# Substitutions in a minibinder against a YbaB/EbfC family protein

A phenylalanine stood out among the aliphatic and acidic residues near the amino terminus of the target, a YbaB/EbfC family nucleoid-associated protein from a Saprospiraceae bacterium. All complexes described here were modelled, and the binding outcomes were predicted from them rather than measured.

Target sequence: MIDQLFGNLEEQQKQMKENLRKIPVTVQSADGAISIEMNAAREIRNVSISESALEENGVEYVEDILVTLLNEAMDKVQIEESNAMQTQMQQLLPGGLGGLSSLFK

Starting minibinder, 72 residues: SREEEIELEKEAIRRALREADEKGDEAAVYAAFLYGIFVLGMSPRELYALFPPEEAERIVRHILRFPERENQ

Here is the predicted structure of the unmutated complex.
């Protein structure tokens, strides 16, 4: 009985993580020469740097852009994680996360 | 660091669960337990193991009763 309850919750937890893996998060520089493709489960799938971006600007420029893009991607991931958490909690808890707002601050 | 933030959140959940259980607040126990699982990513067994056996057993009884009452 306890094991079945834990098993059911673990399956729902697994499903939420799998749903996050299906949500793409793509960020790119303004000209598209540098891009990062990942998902909302924080799995990076591809980093693309054009040869011209590197040749014309050098390594430090590319590194600076990558830092910016990574932070942007993490911000988007946080939004998607929050949406998934809110959806799940609203299905299981009357009032959703509203009653626990102090824990989020 | 991210790991330090997670540990602080786990401690806050442990405290919240203990306080709700002591007050007999079934909804708060249920909400805090679900938060640990779906927001903090803790496994149900991991969350259960954070407490002495007597507290853990009472918490689980609150969780089992809350879904039944809500569905009636």
């Amino acid at each position: 009985m306890i094991d079945q309850l834990f098993g059911n919750l673990e399956e729902q937890q697994k499903q939420m993580k799998e749903n996050l893996r299906k949500i793409p998060v793509t960020v790119q520089s303004a000209d598209g020469a540098i891009s990062i493709e990942m998902n909302a489960a924080r799995e990076i799938r591809n980093v693309s740097i054009s040869e011209s971006a590197l040749e014309e600007n050098g390594v430090e420029y590319v590194e600076d852009i990558l830092v910016t893009l990574l932070n942007e991607a993490m911000d988007k991931v946080q939004i998607e994680e929050s949406n998934a958490m809110q959806t799940q909690m609203q299905q299981l808890l009357p009032g959703g996360l509203g009653g626990l707002s102090s824990l989020f601050k | 660091s991210r790991e330090e933030e997670i540990e602080l959140e786990k401690e806050a959940i442990r405290r919240a669960l203990r306080e709700a259980d002591e007050k007999g607040d079934e909804a708060a126990v249920y909400a805090a337990f679900l938060y640990g699982i779906f927001v903090l990513g803790m496994s149900p067994r991991e969350l259960y193991a954070l407490f002495p056996p007597e507290e853990a057993e009472r918490i689980v009884r609150h969780i089992l009763r809350f879904p039944e009452r809500e569905n009636q």

The binder's third helix covered that phenylalanine, target F6. Its second helix lay against target L9, Q13 and a largely nonpolar stretch from M85 to F104, while its fourth reached target I2, L5 and P94. This design was the initial running best.

## F66L

Binder F66, in the fourth helix, only grazed target P94. With leucine there, predicted affinity was lower, and the mutant could not be placed reliably on the target. So faint a contact did not explain the loss.

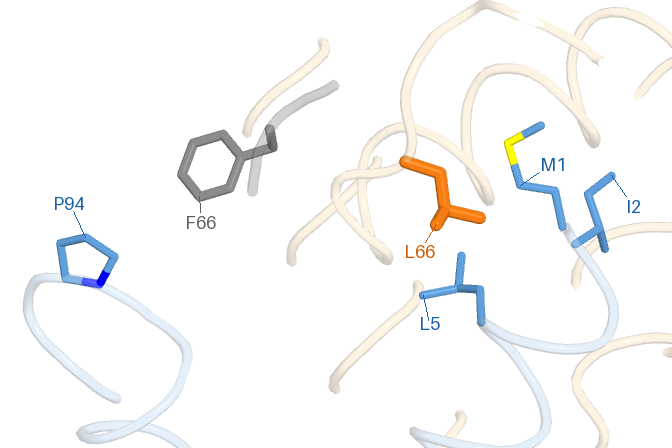
F66L laid onto the earlier pose, with the old side chain gray, the new one orange and target M1, I2, L5 and P94 blue. In every panel, a dashed line is a polar contact in that particular model; the text counts only contacts that most of the models share.

## F38S and E70Q

Binder F38, in the second helix, nestled among target L9, Q12, Q13, Q88 and L92, while E70, in the fourth, rested on target P94. The pair was expected to hurt, and the binding arrangement became uncertain. Serine probably left the ring's space unfilled, although neither substitution was tested alone.

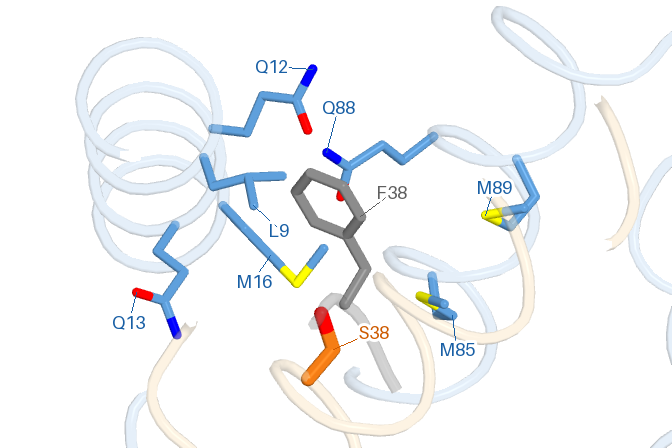
F38S amid target L9, Q12, Q13 and Q88.

## R45Y

In the third helix, binder R45 formed salt bridges with target D3 and E10 and leaned on F6. The tyrosine mutant was expected to be a stronger binder and became the running best. Y45 hydrogen-bonded to target D3 and lay against F6 and E10, suggesting that an aromatic ring with a polar tip suited this mixed patch. Elsewhere, binder L64 reached target M1, and binder R2 no longer sat near the similarly charged target R42.

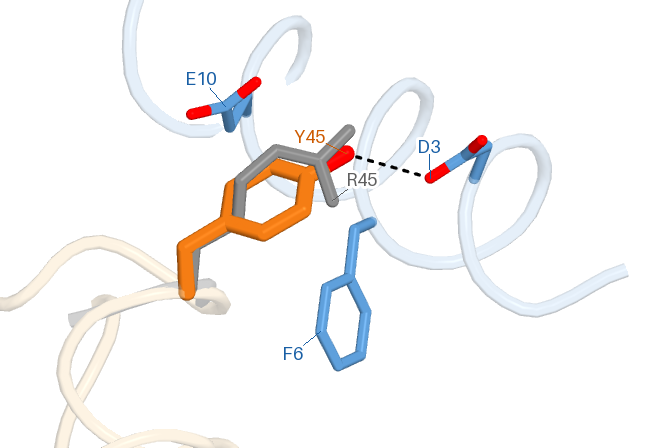
R45Y beside target D3, F6 and E10.

## Y35F and V60M

Binder Y35, in the second helix, touched target L97, L100 and F104; V60, in the fourth, touched target I2 and F6. Predicted affinity was higher, and both substitutions were kept. F35 retained only target L100, while M60 had the same partners as valine. Shedding a hydroxyl in nonpolar surroundings or gaining a flexible side chain could each have contributed.

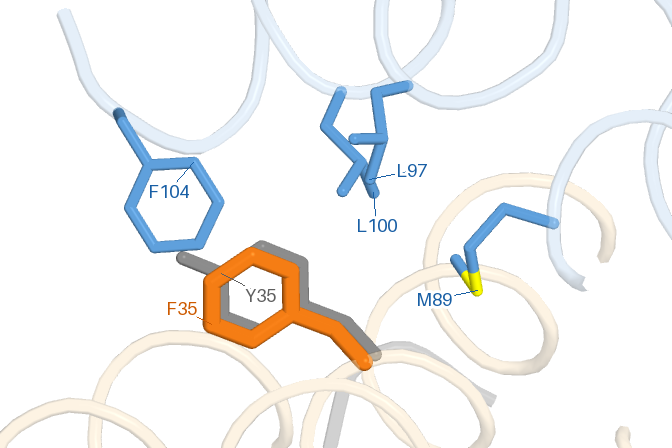
Y35F with target M89, L97, L100 and F104.

## E70A

Binder E70 now merely brushed target P94. Trimming it to alanine left predicted affinity about the same, and the running best stood. A70 made no persistent contact, so the glutamate had apparently added little.

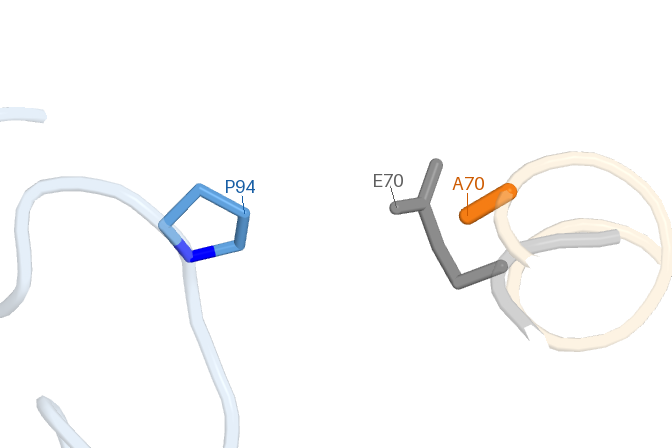
E70A near target P94.

## M60I

Binder M60 lay against target I2 and F6. Isoleucine was expected to hurt, so methionine stayed. Both partners remained, leaving no obvious cause, though a side chain branched near the backbone may have fitted less comfortably.

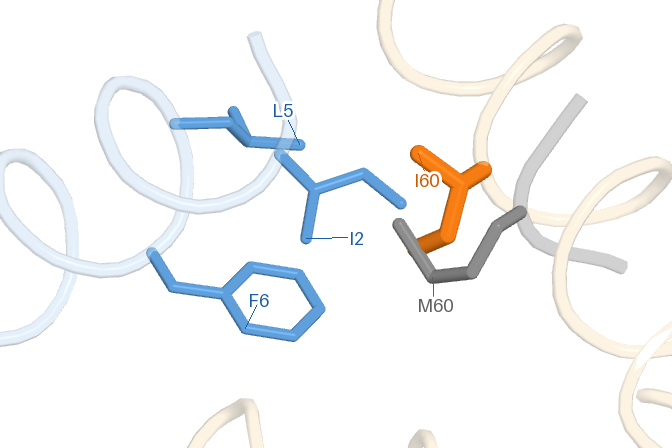
M60I beside target I2, L5 and F6.

## F35E and E70D

Binder F35 rested on target L100, and binder E70 skimmed target P94. This mutant was expected to be a weaker binder and was dropped. E35 met target F104 instead, while D70 stayed marginal. The likelier cost was a charge placed among nonpolar side chains, which cannot replace the water around a carboxylate.

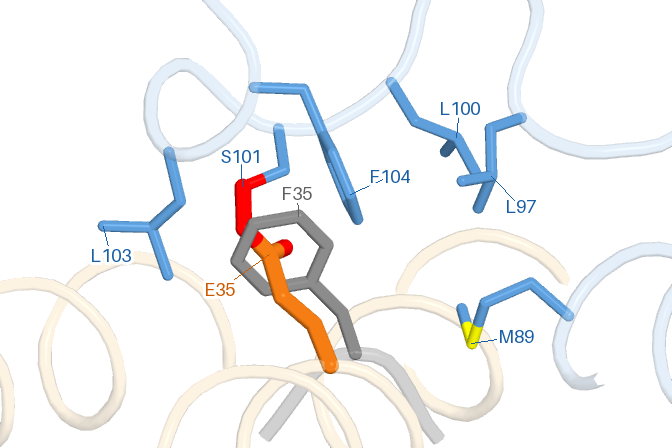
F35E among target L97, L100, L103 and F104.

## A31Y and S43D

Binder A31, in the second helix, sat against target L93 and L100; the binder's loop residue S43 lightly touched target E10 and Q13. Predicted affinity was far lower, and no dependable complex emerged. Tyrosine may have crowded the leucines, aspartate may have repelled target E10, or both.

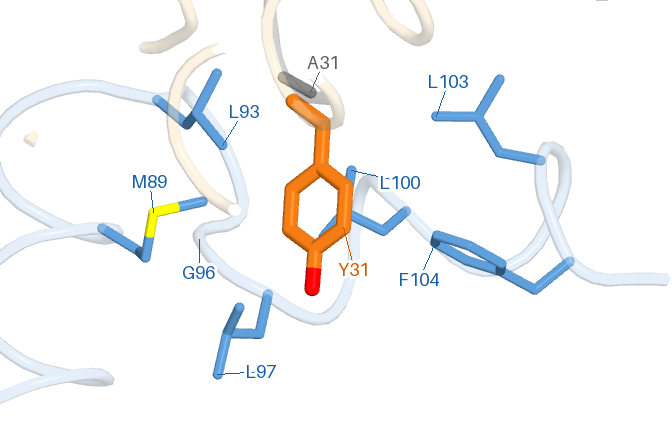
A31Y laid onto the earlier pose, near target L93, L97 and L100.

## L64F and E70A

In the fourth helix, binder L64 contacted target L5, while E70 lay at the edge of target P94. The pair was expected to make little difference and was not kept. F64 reached target M1 and I2 as well as L5, and A70 remained peripheral. Wider contact did not by itself raise predicted affinity.

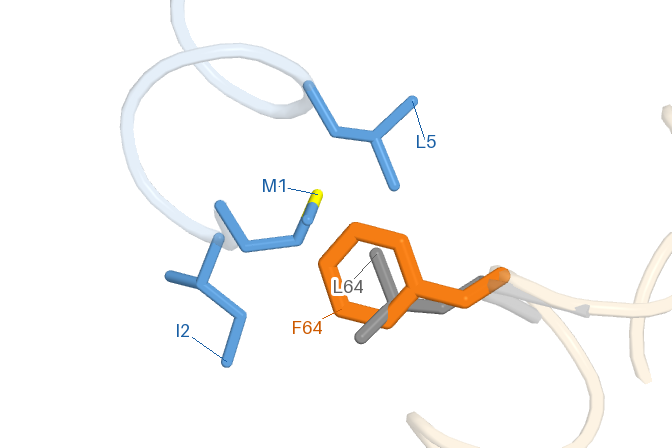
L64F with target M1, I2 and L5.

## Y45E

Binder Y45 lay across target F6 and E10 in the running best. Glutamate was expected to hurt greatly. E45 still touched target F6 but brought its negative charge close to E10, and binder F33 lost its contact with target F6. Repulsion plausibly explained why this acidic patch accommodated arginine and tyrosine more readily.

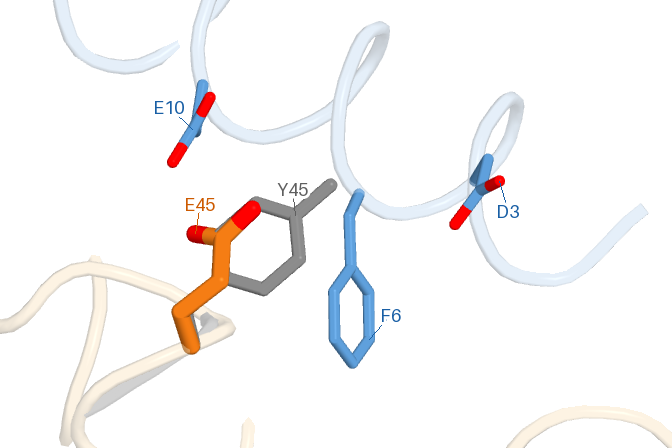
Y45E beside target D3, F6 and E10.

## Y30W and M42F

Binder Y30, in the second helix, touched target L93, and the binder's loop residue M42 hydrogen-bonded through its backbone to target Q13. Together the substitutions were expected to help, and both entered the running best. W30 donated a hydrogen bond to the backbone of target L92, while F42 preserved the bond to Q13. The new bond offered a possible reason, but the two effects were not separated.

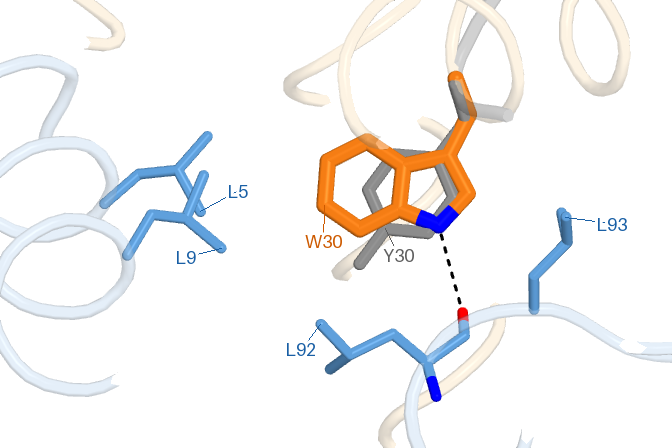
Y30W among target L5, L9, L92 and L93.

## P67L

Binder P67, in the fourth helix, had no lasting contact with the target. Predicted affinity was higher with leucine, which was carried forward. L67 met target L5 and F104, joining nonpolar residues from opposite ends of that chain; removing proline may also have steadied the helix.

Packing shifted elsewhere too. Binder W30 gained target L9 and L100, and binder L34 gained target L93, whereas binder F35, F38 and L64 lost target L100, M89 and I2, respectively.

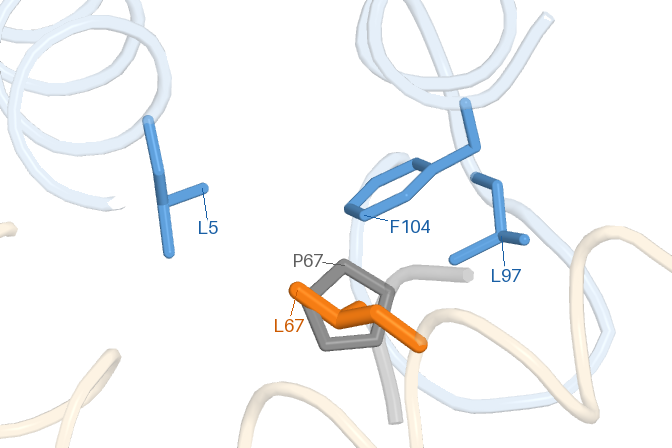
P67L near target L5, L97 and F104, with the old binder laid onto the new pose.

## F38L and E68Q

Binder F38 was surrounded by target L9, Q12, Q13, M16, Q88 and L92, while E68, in the fourth helix, grazed target F104. The mutant was expected to bind more weakly and was set aside. L38 reached only target Q88 and M89, and Q68 stayed marginal. Leucine was probably too small to span the pocket as the ring had.

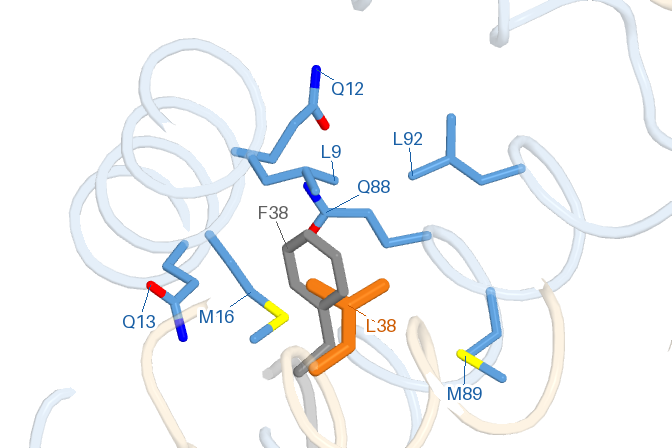
F38L amid target L9, Q13, M16, Q88 and M89.

## L34H and L67Q

Binder L34, in the second helix, lay against target M89, L92 and L93, and binder L67 against target L5 and F104. A far weaker binder was predicted, with no trustworthy placement on the target. Both substitutions put polar groups into greasy surroundings, so either could have been responsible.

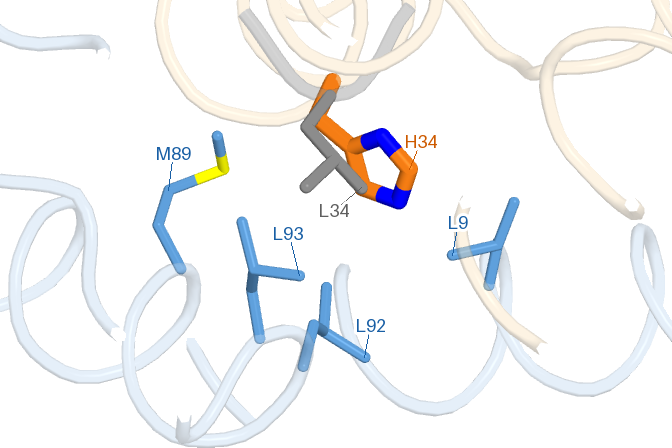
L34H with target L9, M89, L92 and L93.

## L67F

Binder L67 bridged target L5 and F104. Phenylalanine lowered predicted affinity, so leucine remained. F67 held only target L5, while binder W30 lost target L100 and binder N71 lost its packing against target F104. Shape appeared to matter here as well as hydrophobicity.

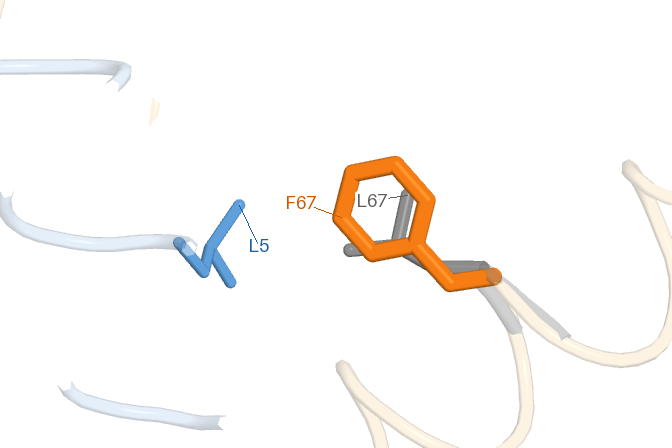
L67F beside target L5, with the old binder laid onto the new pose.

## F38Y and E70M

Binder F38 filled its pocket between the target helices bearing Q13 and Q88, and binder E70 now rested on target L97. The pair was expected to hurt and was not adopted. Y38 kept the ring's partners, added target M89 and hydrogen-bonded to the backbone of target L9; M70 moved to target P94. However, binder W30, L34 and L67 lost target L100, L93 and F104, respectively. Those losses may have outweighed the local gains.

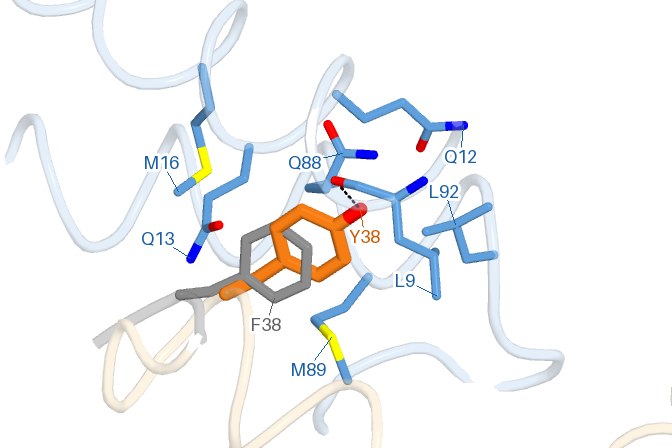
F38Y amid target L9, Q12, Q13, M16, Q88, M89 and L92.

## The design with Y30W, Y35F, M42F, R45Y, V60M and P67L

The overall best carried these six substitutions. It was expected to be a far stronger binder than the starting design, and its interface was modelled with confidence.

Final sequence: SREEEIELEKEAIRRALREADEKGDEAAVWAAFLFGIFVLGFSPYELYALFPPEEAERIMRHILRFLERENQ

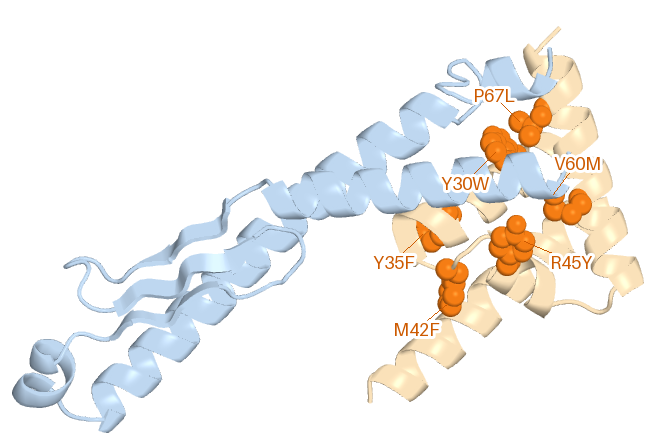
The final complex, with the target pale blue, the binder pale orange and the substituted side chains as orange spheres.

## What the predictions favored

The predictions favored a nonpolar face on the binder's second helix: phenylalanine at 38 spanning the target helices, leucine at 34 against target M89, L92 and L93, and support from binder F33, I37 and V39. Binder backbone groups at 37, 41 and 42 hydrogen-bonded to target Q13.

Around target F6, the preferred binder residues were tyrosine at 45 and methionine at 60, accompanied by P44 and Y48. Leucine suited binder position 67, between target L5 and F104, and phenylalanine fared better than leucine at 66. Binder W30, F35 and F42 arrived in favorable pairs, so their individual value remained uncertain.

The models argued against a negative charge at binder position 45 and a larger ring in place of L67. Less directly, paired substitutions cautioned against polar side chains at 34, 35 and 67, bulk at 31, an acid at 43, and replacing F38. Overall, the predictions favored side chains that fitted their own patch while preserving most of the packing around it.